Changing a minibinder against ribosomal protein uS9c

The target was small ribosomal subunit protein uS9c from Bryopsidineae.

Target sequence: MLSKIGRRKTAIANVLIYEGNGEIVINDLDLETYMQYNPFCIHLINKPFSILGLEGKYRTIIKVSGGGLVGQAEASLLAVARVLEKLNPSYRLILKNKGYLTQNAREKERRKYGLKKARKAPQFSKR

Starting binder: GEELSPEEYEREVRKGDVRFVMRGAKRMEENKGKLTPEQIAENERFIERFREEYAEEYRDVYAE

Folding the sequences together gives this model.
């Protein structure tokens, strides 16, 4: 159906989206297994679907390489957002306002959760 | 009407996020045997901070 590439640091994600039941597959593994049940990474990849009300409507195939797990999730977020924008241009405004079409979208999400340093997983006293 | 205000839309999106993270936390608990203690601790820190940020939405979802 539609595919786009996302990059974050050294991570590269290629995302293909087509009609389906909401399943997300990364490198031939289900989303939760690949992301080691890290709810931050899983949340990031699902966020574009949730803000657009698209849960359960598509099947998403993601191929990622390079970087670490968080970087791959961030690259995947960018690629998913780009596919969804291409699928329906009216999604662009919402996705752009959330910062999902730019490389620094994860910076905003981290600040919402008190992750202002954005160097690695949250640390309680680094502020 | 059928279109929510920006604030109502954001609240519904955040409630959806809460439901998603609640399912993810349950799935992580069921699969803790596959994770290192460090991975578990990191995941639990994210869940707790997410719960704090989304406290209102947690109450709404829990009341349903």
């Amino acid at each position: 159906m539609l595919s786009k590439i996302g990059r974050r640091k050294t991570a590269i994600a290629n995302v293909l989206i087509y009609e389906g039941n909401g399943e997300i597959v990364i490198n031939d593994l289900d989303l939760e297994t690949y992301m080691q049940y890290n709810p931050f990474c899983i949340h990031l990849i699902n966020k574009p679907f949730s803000i657009l009300g698209l849960e359960g409507k598509y099947r998403t195939i993601i191929k990622v390489s390079g970087g670490g797990l968080v970087g791959q999730a961030e690259a995947s977020l960018l690629a998913v957002a780009r596919v969804l924008e291409k699928l329906n241009p009216s999604y662009r405004l919402i996705l752009k306002n959330k910062g999902y079409l730019t490389q620094n979208a994860r910076e905003k999400e981290r600040r919402k959760y008190g992750l202002k340093k954005a160097r690695k997983a949250p640390q309680f006293s680094k502020r | 009407g059928e279109e929510l205000s920006p604030e109502e839309y954001e609240r519904e999106v955040r409630k959806g996020d809460v439901r998603f993270v609640m399912r993810g936390a349950k799935r992580m608990e069921e699969n803790k045997g596959k994770l290192t203690p460090e991975q578990i601790a990191e995941n639990e820190r994210f869940i707790e901070r997410f719960r704090e940020e989304y406290a209102e939405e947690y109450r709404d979802v829990y009341a349903e």

All structures and binding outcomes described here were computed, and none was measured.

Given the binder changes Gly24 to Tyr and Glu53 to Asp, the first candidate was expected to surpass the starting design in binding. The start had no reliable placement on the target. Now Tyr24, in the binder's first helix, rested against target Pro39 and Ile42 and hydrogen-bonded to the backbone of target Tyr37. Asp53 made no lasting contact, so the new ring was the likelier contributor, although neither change was tested alone. Both were carried forward as the baseline.

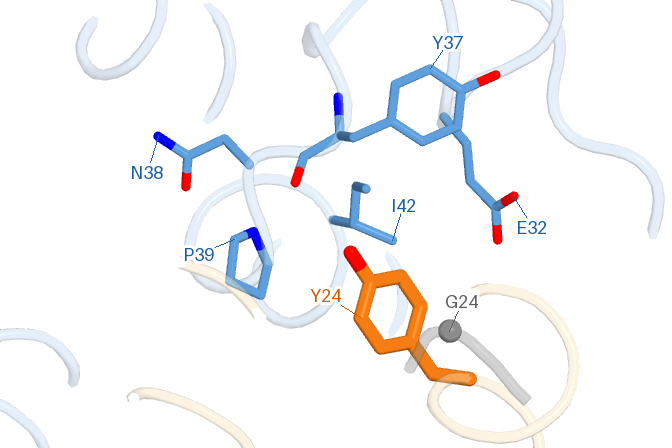
Gly24 to Tyr near target Tyr37, Pro39 and Ile42, with the old side chain gray, the new one orange and target residues blue. These views use one predicted model apiece and draw its polar contacts as dashes; the text counts only contacts that most of the models share.

Per the model, changing binder Phe46 to Asn probably boosted affinity greatly. In the second helix, the phenylalanine had lain against target Pro39 and His43, whereas the asparagine hydrogen-bonded to target Asn38 and touched target Phe40. The pose shifted, bringing binder Val21 onto target His43 and binder Tyr24 onto target Glu32, while binder Asp17 lost hydrogen bonds to target His43 and Ser50. A small polar side chain may have let the helices settle more favorably. This candidate became the baseline.

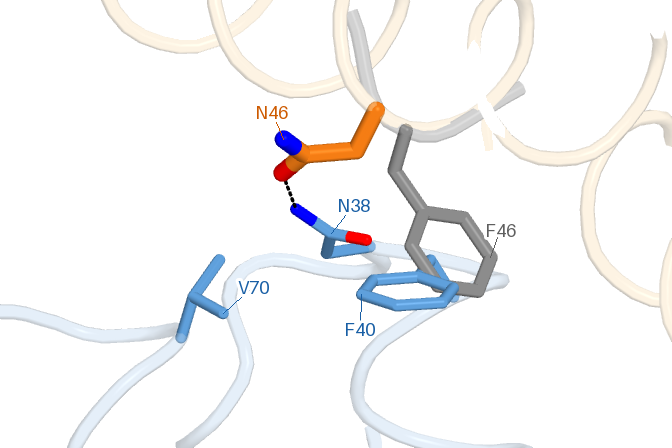
Phe46 to Asn near target Asn38 and Phe40, with the old binder laid onto the new pose.

As for binder Asn31 to Trp with Lys34 to Phe, the candidate was predicted to bind far worse. Both original residues, in the first helix, had met target Tyr37, the asparagine by packing and the lysine through a hydrogen bond. The model could no longer place the binder reliably. Phenylalanine cannot supply that bond, and two bulky rings may have crowded the tyrosine.

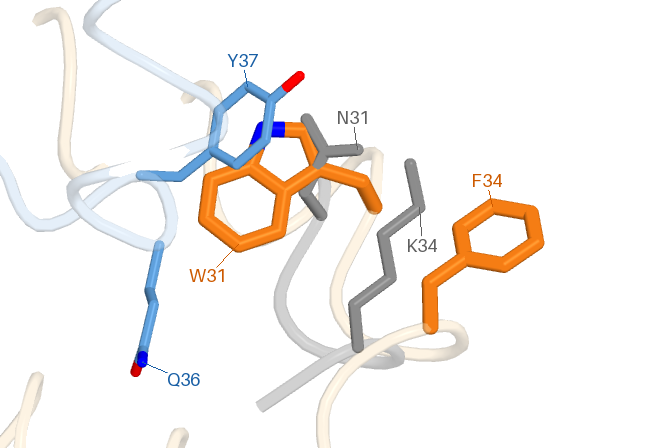
Asn31 to Trp and Lys34 to Phe near target Gln36 and Tyr37.

With binder Arg27 to Lys and Asn43 to Asp, the modelled association deteriorated sharply, leaving no dependable pose. Arg27 had formed a salt bridge with target Glu32, and Asn43 had hydrogen-bonded to target Asn38 and the backbone of target Gln36. Lysine keeps the charge with less reach, while aspartate lacks the amide's hydrogen-bond donor. Either difference could have mattered.

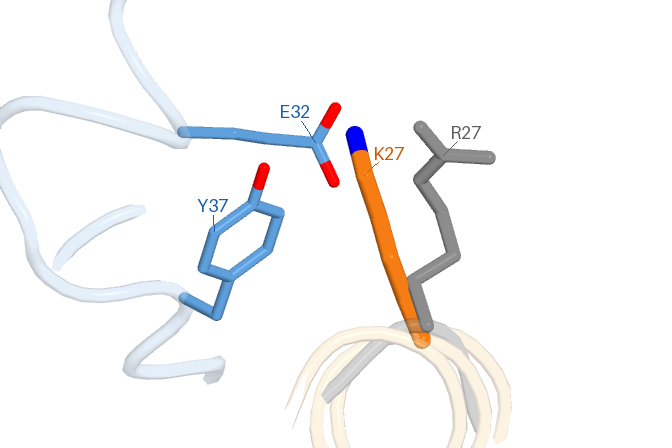
Arg27 to Lys near target Glu32 and Tyr37, with the variant laid onto the earlier pose.

The next candidate changed binder Tyr24 to His, and the predicted result was essentially no net effect on binding. Histidine kept the tyrosine's packing against target Glu32, Pro39 and Ile42 and added a hydrogen bond to Glu32. That bond brought no evident gain, perhaps because exposed polar groups are already well served by water. The baseline kept Tyr24.

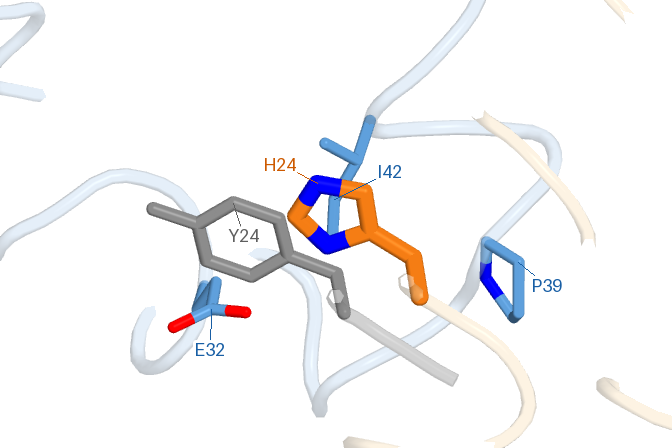
Tyr24 to His near target Glu32, Pro39 and Ile42.

Once binder Met28 to Ala and Asn46 to His were in the sequence, computed affinity was lower. Ala28 still touched target Tyr37, and His46 preserved the contacts with target Asn38 and Phe40, but binder Phe50 lost its contact with Phe40. Alanine offers less surface than methionine, and the larger histidine may have disturbed nearby packing. Their separate effects remained unknown.

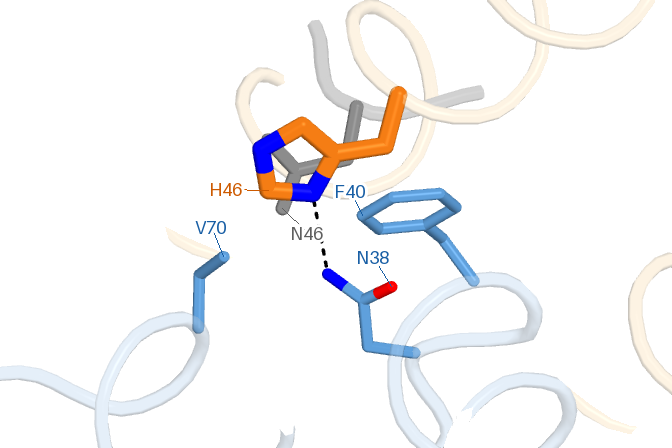
Asn46 to His near target Asn38 and Phe40.

Given binder Phe20 to Val, the candidate was expected to fall far short of the baseline in binding. The ring, in the first helix, had spanned target Ile42, His43 and Asn46, whereas valine reached only His43. Some contacts formed elsewhere, but binder Glu10 lost its salt bridge to target Lys98, and binder Asp17 its packing on target Lys47. This lone change suggested that a broad hydrophobic side chain here anchored the helix.

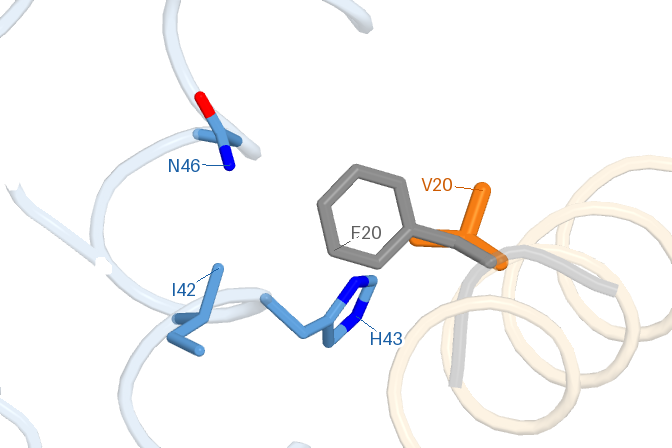
Phe20 to Val near target Ile42, His43 and Asn46.

Per the model, binder Asp17 to Arg with Asn43 to Ser probably lowered affinity severely, and no credible pose emerged. Asp17 had touched target His43 and formed a salt bridge with target Lys47, so arginine would put like charges together. Serine may also have been too short to reproduce the asparagine's bonds to target Gln36 and Asn38.

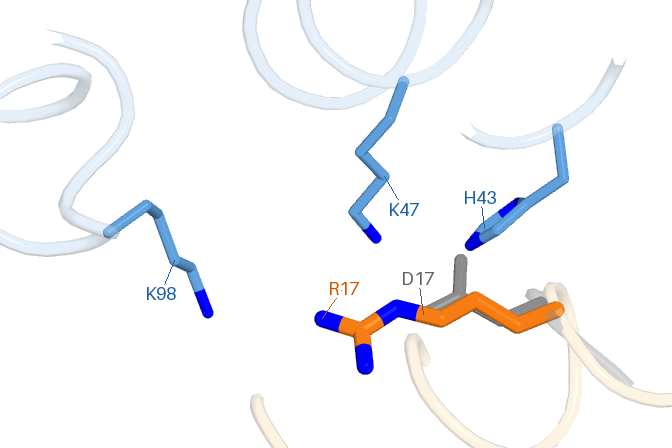
Asp17 to Arg near target His43 and Lys47, with the variant laid onto the earlier pose.

As for binder Tyr24 to Phe with Ile47 to Val, predicted binding ended up about as good as before. Phe24 covered the same target residues, Glu32, Pro39 and Ile42. Val47 still met target Pro39, which binder Met28 now touched too. Together with the histidine result, this suggested that the ring at position 24 mattered more than its hydroxyl. Neither change was kept.

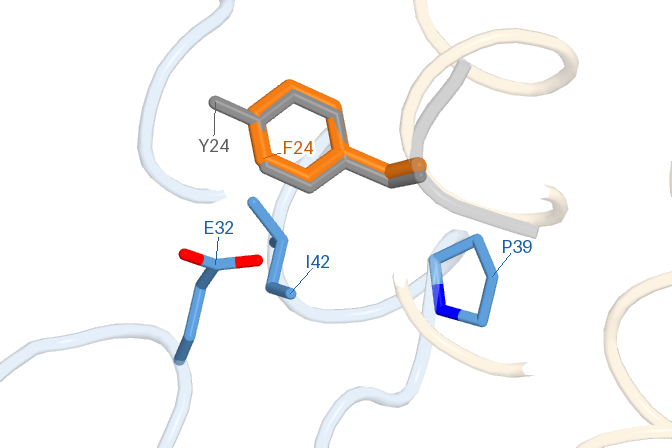
Tyr24 to Phe near target Glu32, Pro39 and Ile42.

With binder Arg27 to Ala and Met28 to Arg, association seemed much poorer in the model, which found no trustworthy placement. Alanine could not maintain the salt bridge to target Glu32, and a charged side chain replaced the methionine that had lain against target Tyr37. Moving the arginine one position along evidently did not compensate, probably because neighboring helix positions point in different directions.

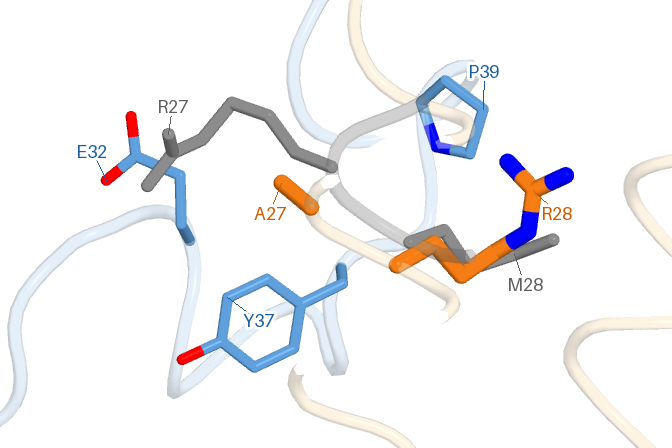
Arg27 to Ala and Met28 to Arg near target Glu32, Tyr37 and Pro39.

The binder was next changed by Glu10 to Leu and Lys34 to Arg, and the prediction was impaired binding. Leu10 touched target Lys98 but gave up the glutamate's salt bridge. Arg34 kept the hydrogen bond to target Tyr37 and added packing there. The pose also shifted, bringing binder Arg49 near target Arg106. A lost attraction and a new repulsion plausibly outweighed the added packing.

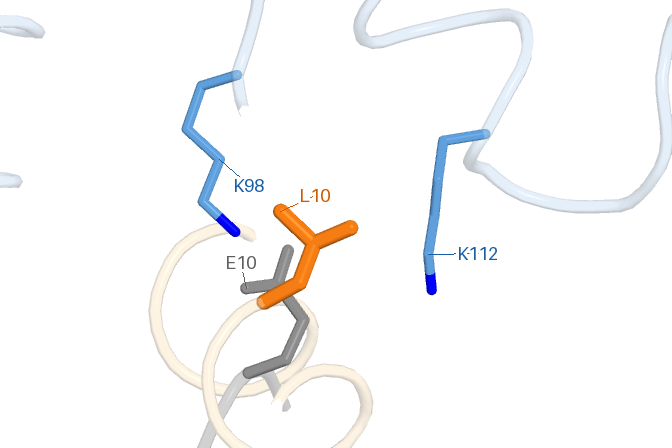
Glu10 to Leu near target Lys98 and Lys112.

Once binder Val21 to Leu was in place, expected affinity was far lower. Valine had sat against target His43, and with leucine the binder had no convincing pose. Leucine is only one carbon larger and generally suits helices, so a tight fit at the interface was a plausible explanation, though no contacts were available to confirm it.

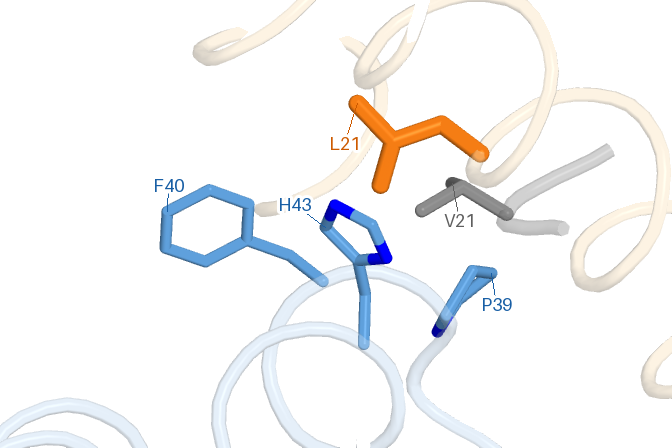
Val21 to Leu near target Pro39, Phe40 and His43.

Given binder Asn43 to Thr and Asn46 to Gln, the candidate was expected to bind far less well than the baseline. Both new residues still hydrogen-bonded to target Asn38, but Thr43 lacked the bond to the backbone of target Gln36. The pose shifted, and despite new hydrogen bonds elsewhere, binder Asp17 lost its packing on target Lys47 and binder Val21 left target His43. Side-chain length and shape apparently mattered beyond polarity alone.

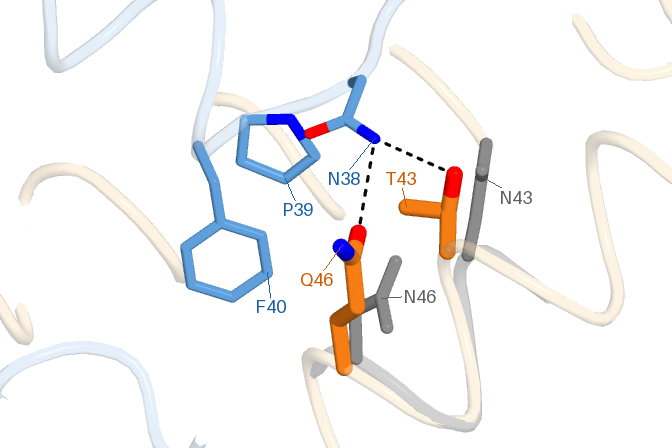
Asn43 to Thr and Asn46 to Gln near target Asn38, Pro39 and Phe40, with the old binder laid onto the new pose.

Per the model, binder Arg27 to Gln with Asn46 to Trp probably weakened binding greatly, and the binder's position became uncertain. Neutral glutamine could not form the salt bridge with target Glu32. Tryptophan put a large ring where asparagine had fitted beside target Asn38 and Phe40, at a position where phenylalanine had already fared poorly. Both changes may have contributed.

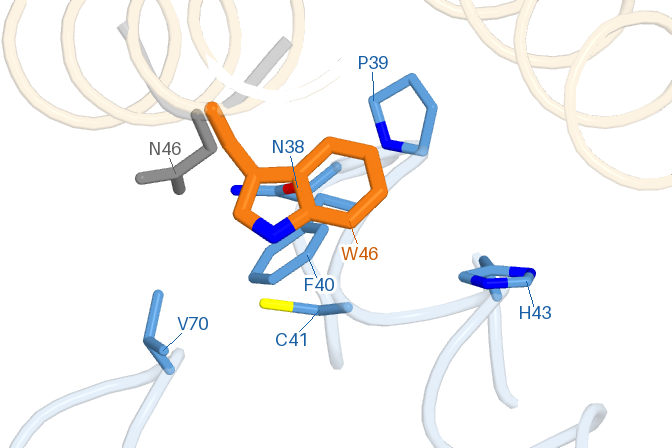
Asn46 to Trp near target Asn38 and Phe40, with the variant laid onto the earlier pose.

As for binder Arg27 to Thr, the candidate was predicted to bind worse. Threonine touched target Tyr37, but the arginine's packing and salt bridge with target Glu32 were gone. Because this change came alone, it supported a role for the long, positive side chain. The decline was milder than in the paired changes involving Arg27, suggesting that their partners added harm.

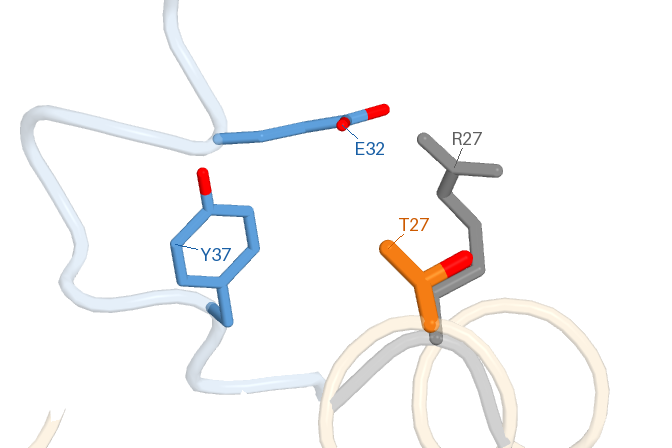
Arg27 to Thr near target Glu32 and Tyr37.

With binder Leu35 to Val and Phe50 to Asn, computed association deteriorated steeply, and no well-defined pose remained. Leu35, in the loop between the helices, had touched target Gln36, while Phe50 had rested on target Phe40. Shortening one and making the other small and polar probably removed useful packing, in unknown proportions.

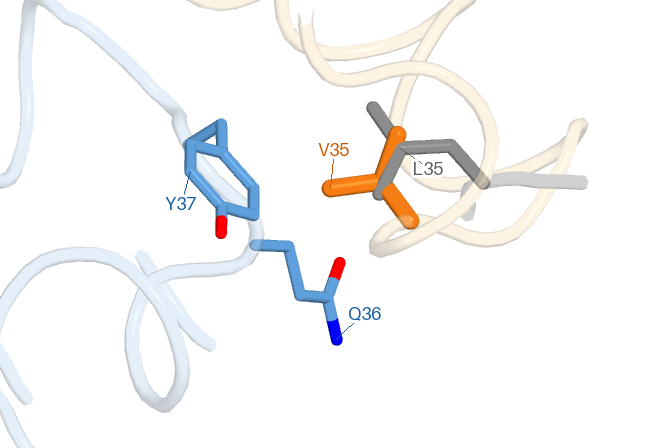
Leu35 to Val near target Gln36 and Tyr37, with the variant laid onto the earlier pose.

The best design overall was the second candidate, carrying Gly24 to Tyr, Glu53 to Asp and Phe46 to Asn. It had a confidently modelled interface and far better predicted binding than the start.

Final binder: GEELSPEEYEREVRKGDVRFVMRYAKRMEENKGKLTPEQIAENERNIERFREDYAEEYRDVYAE

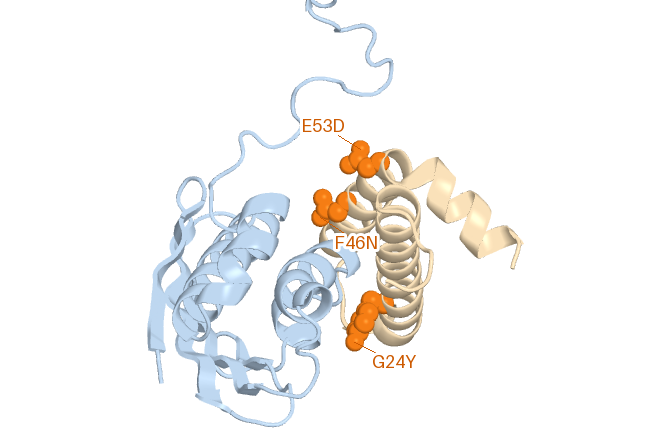
The whole final complex, with the target pale blue, the binder pale orange and side chains that differ from the start as orange spheres.

For this target, the predictions favored a binder whose first helix carried a large ring at position 20 against target Ile42, His43 and Asn46, a compact valine at 21 against target His43, and a ring at 24, whether Tyr, His or Phe, over target Pro39 and Ile42. They favored complementary charges around this patch, with binder Arg27 facing target Glu32 and, on evidence from paired changes only, binder Glu10 and Asp17 facing target Lys98 and Lys47.

On the second helix, they favored asparagine at position 46 beside target Asn38. Less directly, they supported binder Asn43 bonding to target Gln36 and Asn38, and binder Phe50 covering target Phe40. They argued against shrinking binder position 20, enlarging 21 or 46, crowding target Tyr37 with rings, and breaking the salt bridges.